# Changing an antibody Fv against a MoaD/ThiS family protein

The binder covers a surface of strands and adjoining loops on a MoaD/ThiS family protein from Chitinophagaceae, where hydrophobic side chains lie beside polar and charged ones. All structures and binding effects here are computed, not measured.

Target: MDITVLFFGQLAELADTNETVFQSVIDTDALKIQLQQKYPPFADAAYIIAVNKIVTDQNIPLFNGATVALLPPFSGG

Starting design: VH: EVQLVESGGGLVQPGGSLRLSCAASGYTKSVYWMHWVRQAPGKGLEWVGYNNVNNGFTNYNEKFKGRFTISSDKSKNTAYLQMNSLRAEDTAVYYCSREIRWGGSAYWGQGTLVTVSS VL: DIQMTQSPSSLSASVGDRVTITCRASQAIYDFLAWYQQKPGKAPKLLIYSASTLQTGVPSRFSGSGSGTDFTLTISSLQPEDFATYYCQEYLSGEDTFGQGTKVEIK

Predicted structure:
């Protein structure tokens, strides 16, 4: 079960890559935990999650082949 | 280099059906989306929908939902647009395009003309 | 869904002129904005993505600016091959939307 993660903006510098693959990730809450384990600076970073081009602020399930984008926070609404 | 070729356009009567194909060549390991975009004669570009080729997810312009279905066959590197219950206002050139890594549609086919007329 | 309002719908200009086209989104799209050029009988060609990133092979006289809701395409010195129709597109949401287009004609 592979999840592709895309890093945008300064998050790509934080990860020292613009894309990676995670395995065995069941939902977005689990992804957040694995992100900070693989890339420790993400424990303190602010970011927005989009799954398959849909921004979400809730925990949602992740399926094999899902594309997850990590975006810098918006500067205002 | 990525190349896209649409086919399957033609003349069809109102109420009819037609399936368009978009054959892609060129290899990419990154995530990408195959889009369908149409243009009625003398009019602007209208987005129809996409297929995320990595996972098969589709999304549609709400205007076409229920009448149009987007699919793909990864083994043939081909995307499809199934159009049902066609109307005169569906007359347009239909393009496929490829968007790589959420960076806009960099690759376009030549388009295929669909004419819906009695 | 997001509405894209493009302005002007047409303009006439001379070779060498500076041309500015604007695009406004009905809600914030961050930098997920692309600009395309289309000539009669041809497919659209991507000029700019991510609001300001120039696509490979596109001349440097094209530039894009803006973020959020207000975006601008600028051609710094119009060339004969630049007479075409230009479209903006948001590609943030699950439902991509094009502006209505701007036709740039020779004066």
């Amino acid at each position: 079960m592979d999840i592709t993660v895309l890093f945008f903006g300064q998050l790509a510098e934080l990860a020292d890559t613009n894309e990676t693959v995670f395995q065995s990730v069941i939902d977005t809450d689990a992804l957040k935990i694995q992100l900070q384990q693989k890339y420790p600076p993400f424990a303190d970073a602010a970011y927005i999650i989009a799954v398959n081009k849909i921004v979400t602020d809730q925990n949602i399930p992740l399926f094999n082949g899902a594309t997850v984008a990590l975006l810098p926070p918006f500067s205002g609404g | 280099e990525v190349q896209l070729v649409e086919s399957g356009g033609g003349l069809v009567q109102p109420g009819g059906s037609l399936r368009l194909s978009c054959a892609a060549s060129g290899y990419t390991k990154s995530v990408y989306w195959m889009h369908w975009v149409r243009q009625a004669p003398g009019k602007g570009l209208e987005w129809v929908g996409y297929n995320n080729v990595n996972n098969g997810f589709t999304n549609y312009n709400e205007k076409f939902k229920g009448r149009f279905t987007i699919s793909s066959d990864k083994s043939k590197n081909t995307a499809y647009l199934q159009m049902n219950s066609l109307r005169a206002e569906d007359t347009a050139v239909y393009y496929c395009s490829r968007e790589i890594r959420w960076g806009g549609s960099a690759y376009w086919g030549q388009g295929t003309l669909v004419t819906v007329s009695s | 869904d997001i509405q894209m309002t493009q302005s002007p719908s047409s303009l006439s200009a001379s070779v060498g002129d500076r041309v500015t086209i604007t695009c406004r989104a009905s809600q914030a799209i961050y930098d997920f904005l692309a600009w395309y050029q289309q000539k009669p009988g041809k497919a659209p060609k991507l000029l700019i993505y991510s609001a300001s990133t120039l696509q490979t092979g596109v001349p440097s006289r094209f530039s894009g600016s803006g973020s959020g809701t207000d975006f601008t395409l600028t051609i710094s010195s119009l060339q004969p091959e630049d007479f075409a129709t230009y479209y903006c597109q948001e590609y943030l949401s699950g439902e991509d939307t094009f502006g209505q287009g701007t036709k740039v004609e020779i004066k």

Binder residues are marked HC (heavy chain) or LC (light chain) and numbered sequentially along each chain; unmarked residues belong to the target. Each candidate is made from, and compared with, the working design, the best so far.

## LC Y30M

What happens to binding in the LC Y30M candidate?

Prediction: It likely goes up. In CDR-L1, tyrosine rests against F74, while methionine reaches both F74 and L71. A non-aromatic side chain may fit this hydrophobic patch more comfortably. The change joins the working design.

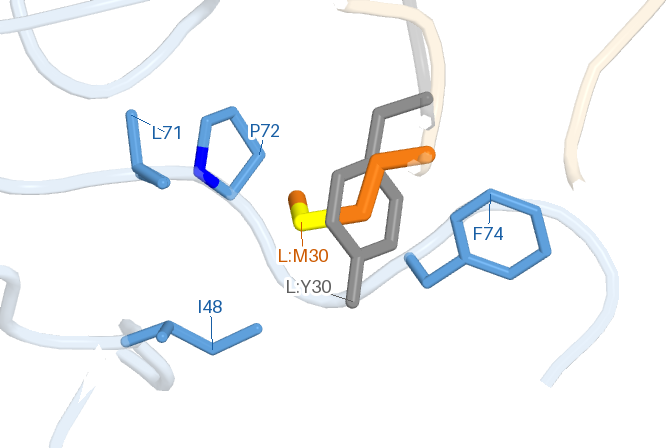
LC Y30M near target L71, P72 and F74, with the old side chain gray, the new one orange and target residues blue. The close-ups each come from a single predicted structure, whose polar contacts are dashed; only those that persist from model to model count as bonds in the text.

## HC R101N

Is binding to the target worse or better with HC R101N?

Prediction: Worse. This CDR-H3 arginine forms a salt bridge with E19, lies against N18 and hydrogen-bonds to its backbone. Asparagine offers only a hydrogen bond to E19, so lost charge and reach probably account for the drop.

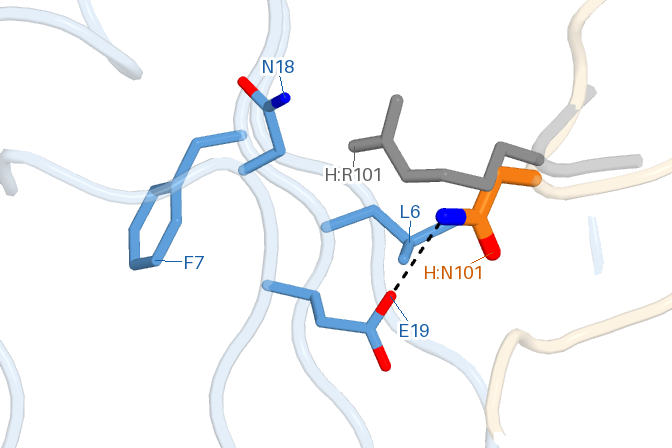
HC R101N near target N18 and E19.

## HC E99Q and HC W102E

Were the binder to carry HC E99Q and HC W102E, how would it fare?

Prediction: Likely far worse than the working design. In CDR-H3, HC E99 pairs with the charge of K53, and HC W102 sits against F8, A50, K53 and A69. The candidate cannot be placed reliably on the target. Removing the salt bridge or charging a largely hydrophobic site could each do harm.

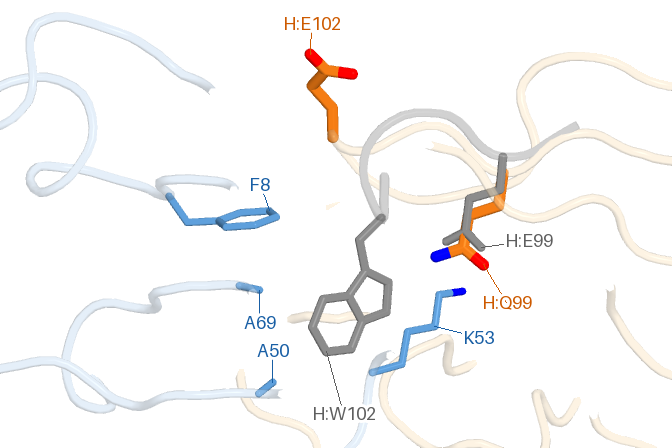
HC W102E and HC E99Q, overlaid on the earlier design's pose, near target F8, A50, K53 and A69.

## HC W102E and LC L92D

How does predicted affinity respond to HC W102E with LC L92D?

Prediction: It falls steeply, again with no trustworthy binding geometry. LC L92, in CDR-L3, only grazes K53 beforehand. The tryptophan loss shared with the previous candidate is the likeliest cause, though it is never tested alone.

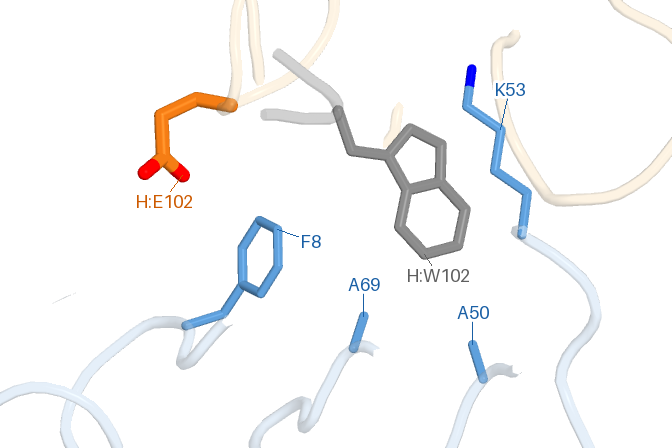
HC W102E, overlaid on the earlier design's pose, near target F8, A50, K53 and A69.

## HC K29Y and HC T58A

What happens to binding with HC K29Y and HC T58A?

Prediction: It likely stays put. Neither position, in CDR-H1 and CDR-H2 respectively, touches the target consistently before or after. The pose shifts, and gains around target N52 may offset losses at T4, N18 and E19. The working design stays.

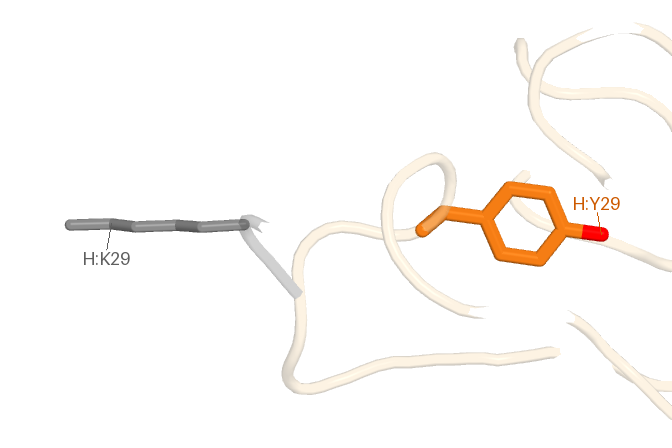
HC K29Y, with the old binder overlaid on the new pose and no target residue close enough to draw.

## HC S30L

Is binding worse or better with HC S30L?

Prediction: Worse. The CDR-H1 serine hydrogen-bonds to E19, which leucine merely brushes. A nonpolar group probably makes a poor neighbor for that carboxylate, and a new salt bridge from LC D96 to K53 does not compensate.

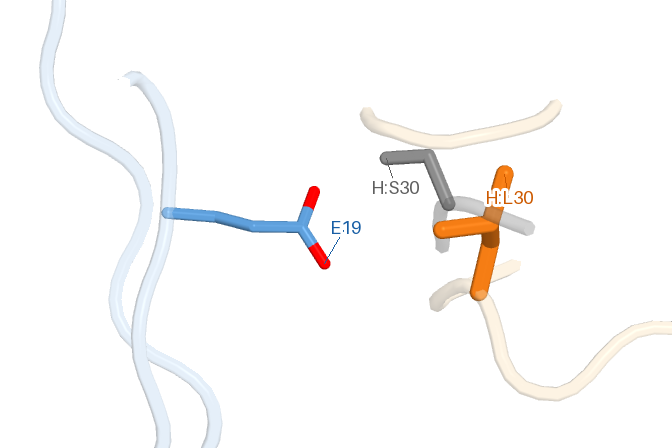
HC S30L near target E19.

## LC L92F

Were the binder to carry LC L92F, how would it fare?

Prediction: Likely better than the working design. Leucine hardly meets K53, whereas phenylalanine settles against V55, plausibly burying more hydrophobic surface. HC Y50 and HC N52 also gain hydrogen bonds to target N52, and HC W102 reaches L71. The change is carried forward.

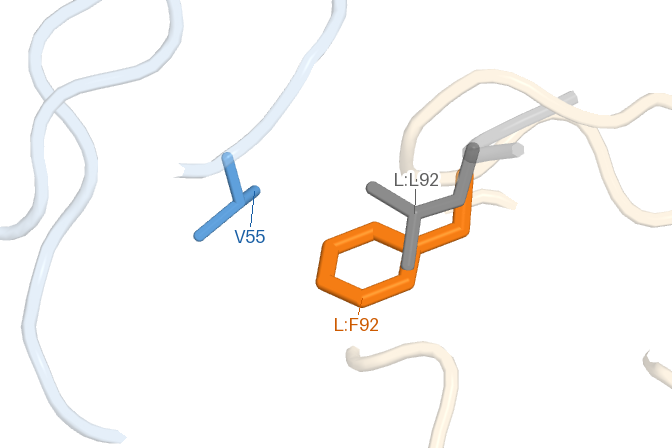
LC L92F near target V55.

## HC S30N and HC Y50A

Describe the effect of HC S30N and HC Y50A on predicted affinity.

Prediction: It falls. The serine's hydrogen bond to E19 goes, as do the CDR-H2 tyrosine's bond to the target N52 backbone and its contact with K53. Neither replacement engages the target steadily, and either loss could be responsible.

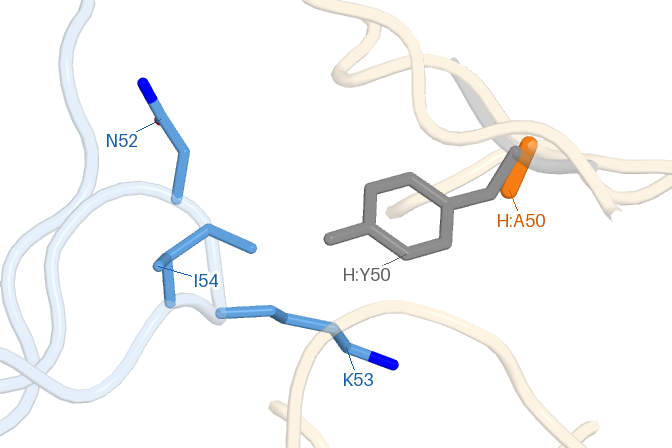
HC Y50A near target N52, K53 and I54.

## HC S30L and HC R101K

What happens to binding with HC S30L and HC R101K?

Prediction: It likely goes down. Leucine again forfeits the hydrogen bond to E19. Lysine keeps the E19 salt bridge but lacks arginine's contacts with L6 and N18. Because HC S30L is already unfavorable alone, the lysine's own effect remains unclear.

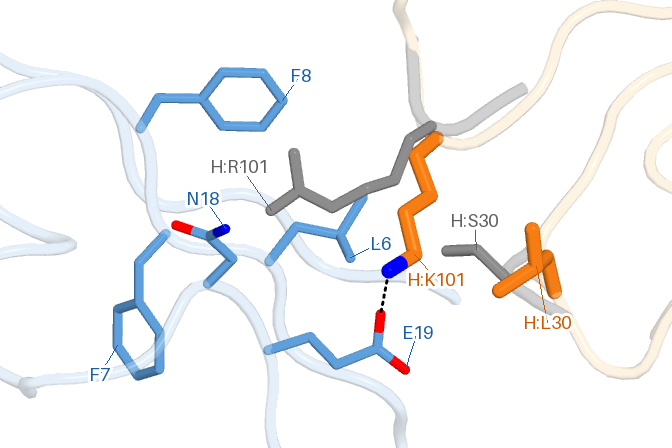
HC R101K and HC S30L near target L6, N18 and E19.

## HC N52I

Is binding worse or better with HC N52I?

Prediction: Neither; about the same. This CDR-H2 position trades a hydrogen bond to target N52 for nonpolar contact with it. HC N55 picks up a bond to the same residue, perhaps compensating. The working design keeps asparagine.

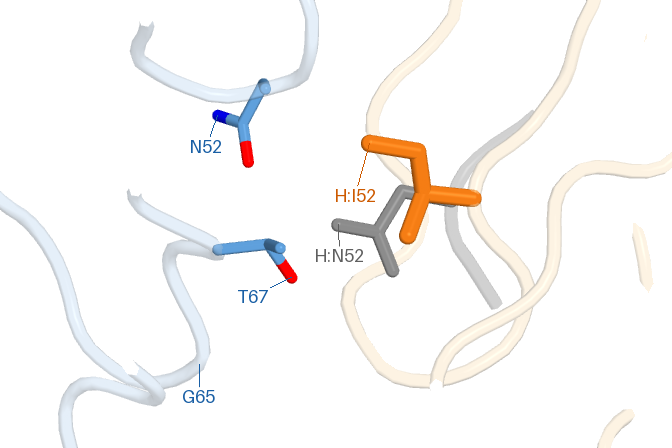
HC N52I near target N52, G65 and T67.

## HC N55D and LC S93N

Were the binder to carry HC N55D and LC S93N, how would it fare?

Prediction: Likely far better than the working design. In CDR-H2, asparagine touches G65 and bonds to its backbone; aspartate instead hydrogen-bonds to target N52 and lies against G65 and A66. In CDR-L3, serine and asparagine both touch V55 and bond to its backbone.

Nearby, HC W33 gains a hydrogen bond to target N52, and HC H35 one to K53. Aspartate, a strong acceptor, may help organize this polar network, but neither change is tested alone. Both are carried forward.

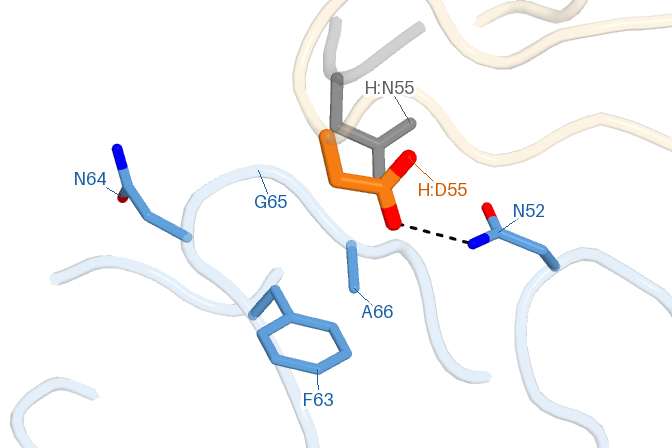
HC N55D near target N52, G65 and A66.

## HC F57L

Describe the effect of HC F57L on predicted affinity.

Prediction: It falls. The CDR-H2 ring covers target N52 and I54, while the smaller leucine only skims target N52. The bond from HC H35 to K53 also disappears, suggesting that the ring helps seat the binder on this loop.

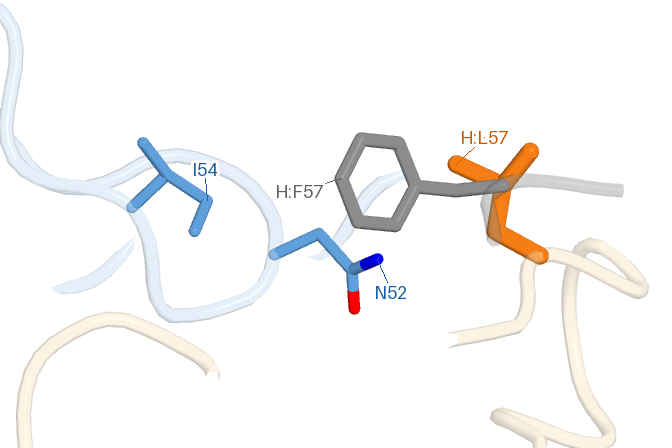
HC F57L near target N52 and I54.

## HC N54G

What happens to binding in the HC N54G candidate?

Prediction: It likely stays put. The CDR-H2 asparagine leans on G65, and glycine makes only faint contact with N64 and G65. The side chain seems to contribute little, and the change is not adopted.

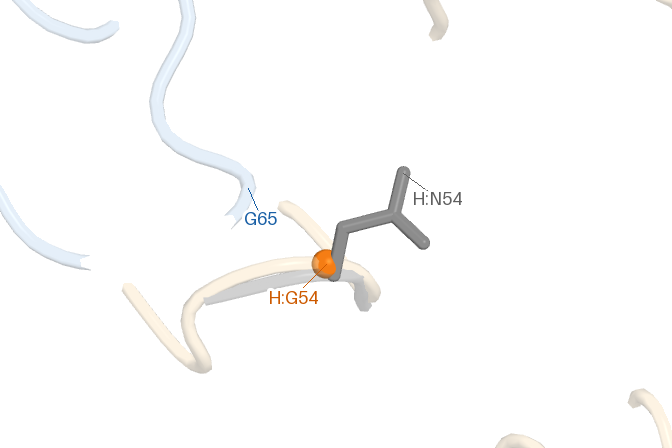
HC N54G near target G65.

## HC N52W

Is binding worse or better with HC N52W?

Prediction: Much worse. The hydrogen bond to the G65 backbone survives, but the one to target N52 goes, as does that from HC H35 to K53. Since isoleucine is tolerated here in an earlier working design, tryptophan's bulk is a likelier cause than lost polarity.

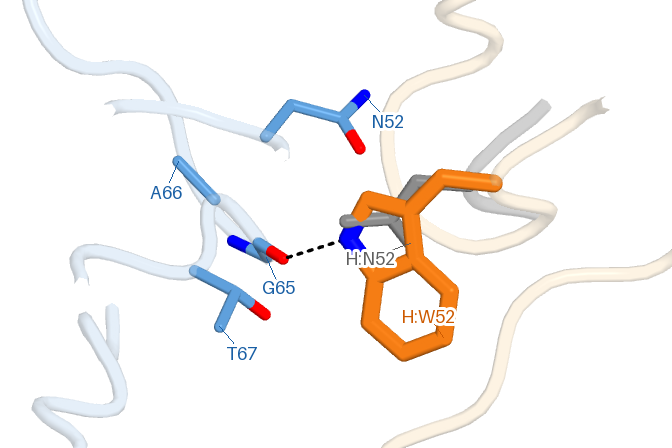
HC N52W near target N52, G65, A66 and T67.

## HC H35E

Were the binder to carry HC H35E, how would it fare?

Prediction: Likely on par with the working design. At this CDR-H1 position, a hydrogen bond to K53 becomes a salt bridge. HC E99 already pairs with that lysine, so another acid may add little. Histidine stays.

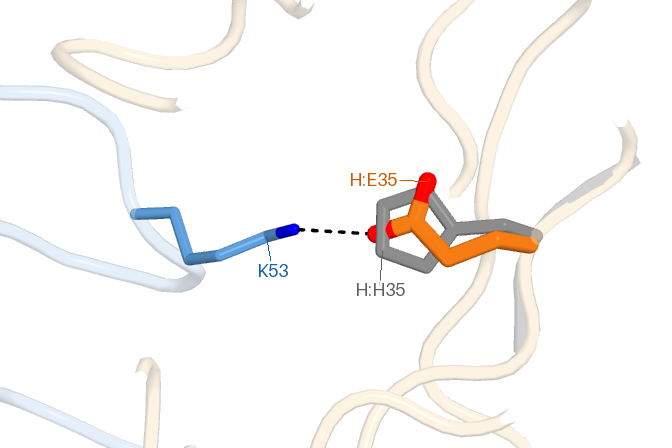
HC H35E near target K53.

## LC M30L

Describe the effect of LC M30L on predicted affinity.

Prediction: It holds steady. Leucine keeps methionine's contact with F74 but not with L71. Reaching L71 therefore seems dispensable, and methionine's earlier advantage may lie in replacing tyrosine with a non-aromatic hydrophobic group. Methionine stays.

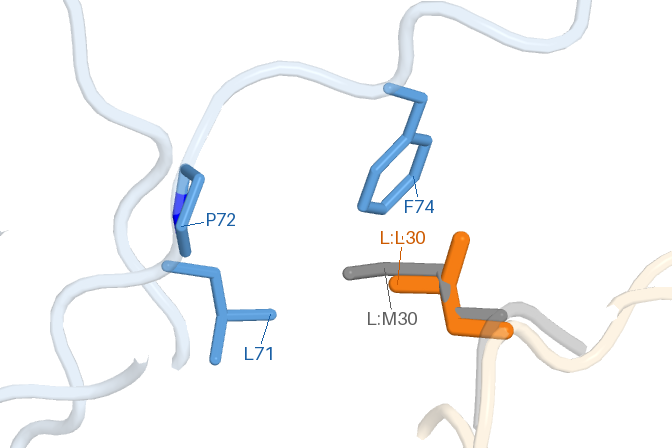
LC M30L near target L71, P72 and F74.

## HC N59W

What happens to binding in the HC N59W candidate?

Prediction: It likely stays put. In CDR-H2, asparagine scarcely reaches I54, while tryptophan rests against it. The contacts do not explain why this brings no gain, and the change is not adopted.

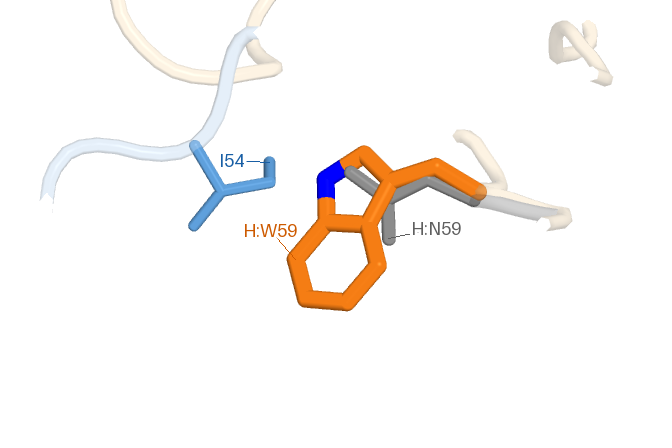
HC N59W near target I54.

## HC V31L and HC D55L

Is binding worse or better with HC V31L and HC D55L?

Prediction: Much worse. In CDR-H1, valine touches T4, L6 and T67, but leucine retains only T67. HC L55 still meets G65 and A66 but cannot hydrogen-bond to target N52. HC W33, HC H35 and HC Y50 also lose their bonds to target N52 or K53. Poorer strand contact and a disrupted polar network may both contribute.

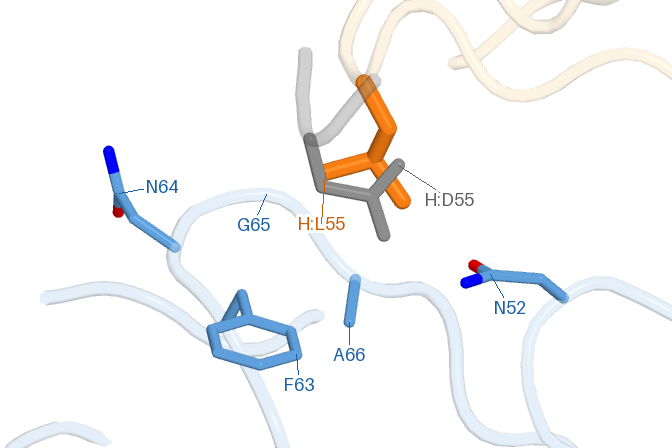
HC D55L near target N52, G65 and A66.

## The resulting design

The best design carries HC N55D, LC Y30M, LC L92F and LC S93N. It is predicted to bind far better than the starting design, with a confidently modelled interface.

Final design: VH: EVQLVESGGGLVQPGGSLRLSCAASGYTKSVYWMHWVRQAPGKGLEWVGYNNVNDGFTNYNEKFKGRFTISSDKSKNTAYLQMNSLRAEDTAVYYCSREIRWGGSAYWGQGTLVTVSS VL: DIQMTQSPSSLSASVGDRVTITCRASQAIMDFLAWYQQKPGKAPKLLIYSASTLQTGVPSRFSGSGSGTDFTLTISSLQPEDFATYYCQEYFNGEDTFGQGTKVEIK

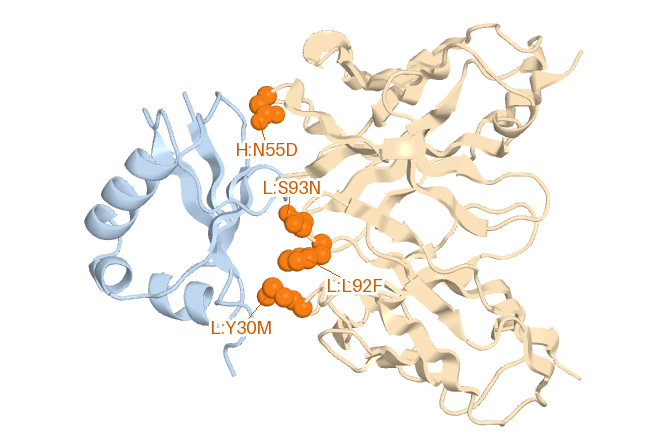
The whole final complex, with the target pale blue, the binder pale orange and side chains that differ from the start as orange spheres.

## What this target wants from a binder

The predictions favor a polar network around target N52 and K53, supplied by HC W33, HC H35, HC Y50, HC N52 and HC D55, with the acid HC E99 pairing with K53. At E19, they favor the long, positive HC R101, with a small polar serine kept at HC 30.

On the hydrophobic surface, they favor aromatics: HC W102 over F8, A50, A69 and L71, HC F57 over I54, and LC F92 against V55. Methionine or leucine suits LC 30 beside F74, and the compact HC V31 spans T4, L6 and T67. Support for HC V31, HC Y50, HC D55, HC E99 and HC W102 comes from paired changes, so their individual importance is less certain.

The predictions argue against tryptophan's bulk at HC 52, leucine at HC 30 or HC 57, and a short neutral residue at HC 101. They also caution against charge at HC 102 and against leucines together at HC 31 and HC 55. Another acid at HC 35 or a larger ring at HC 59 brings no expected gain.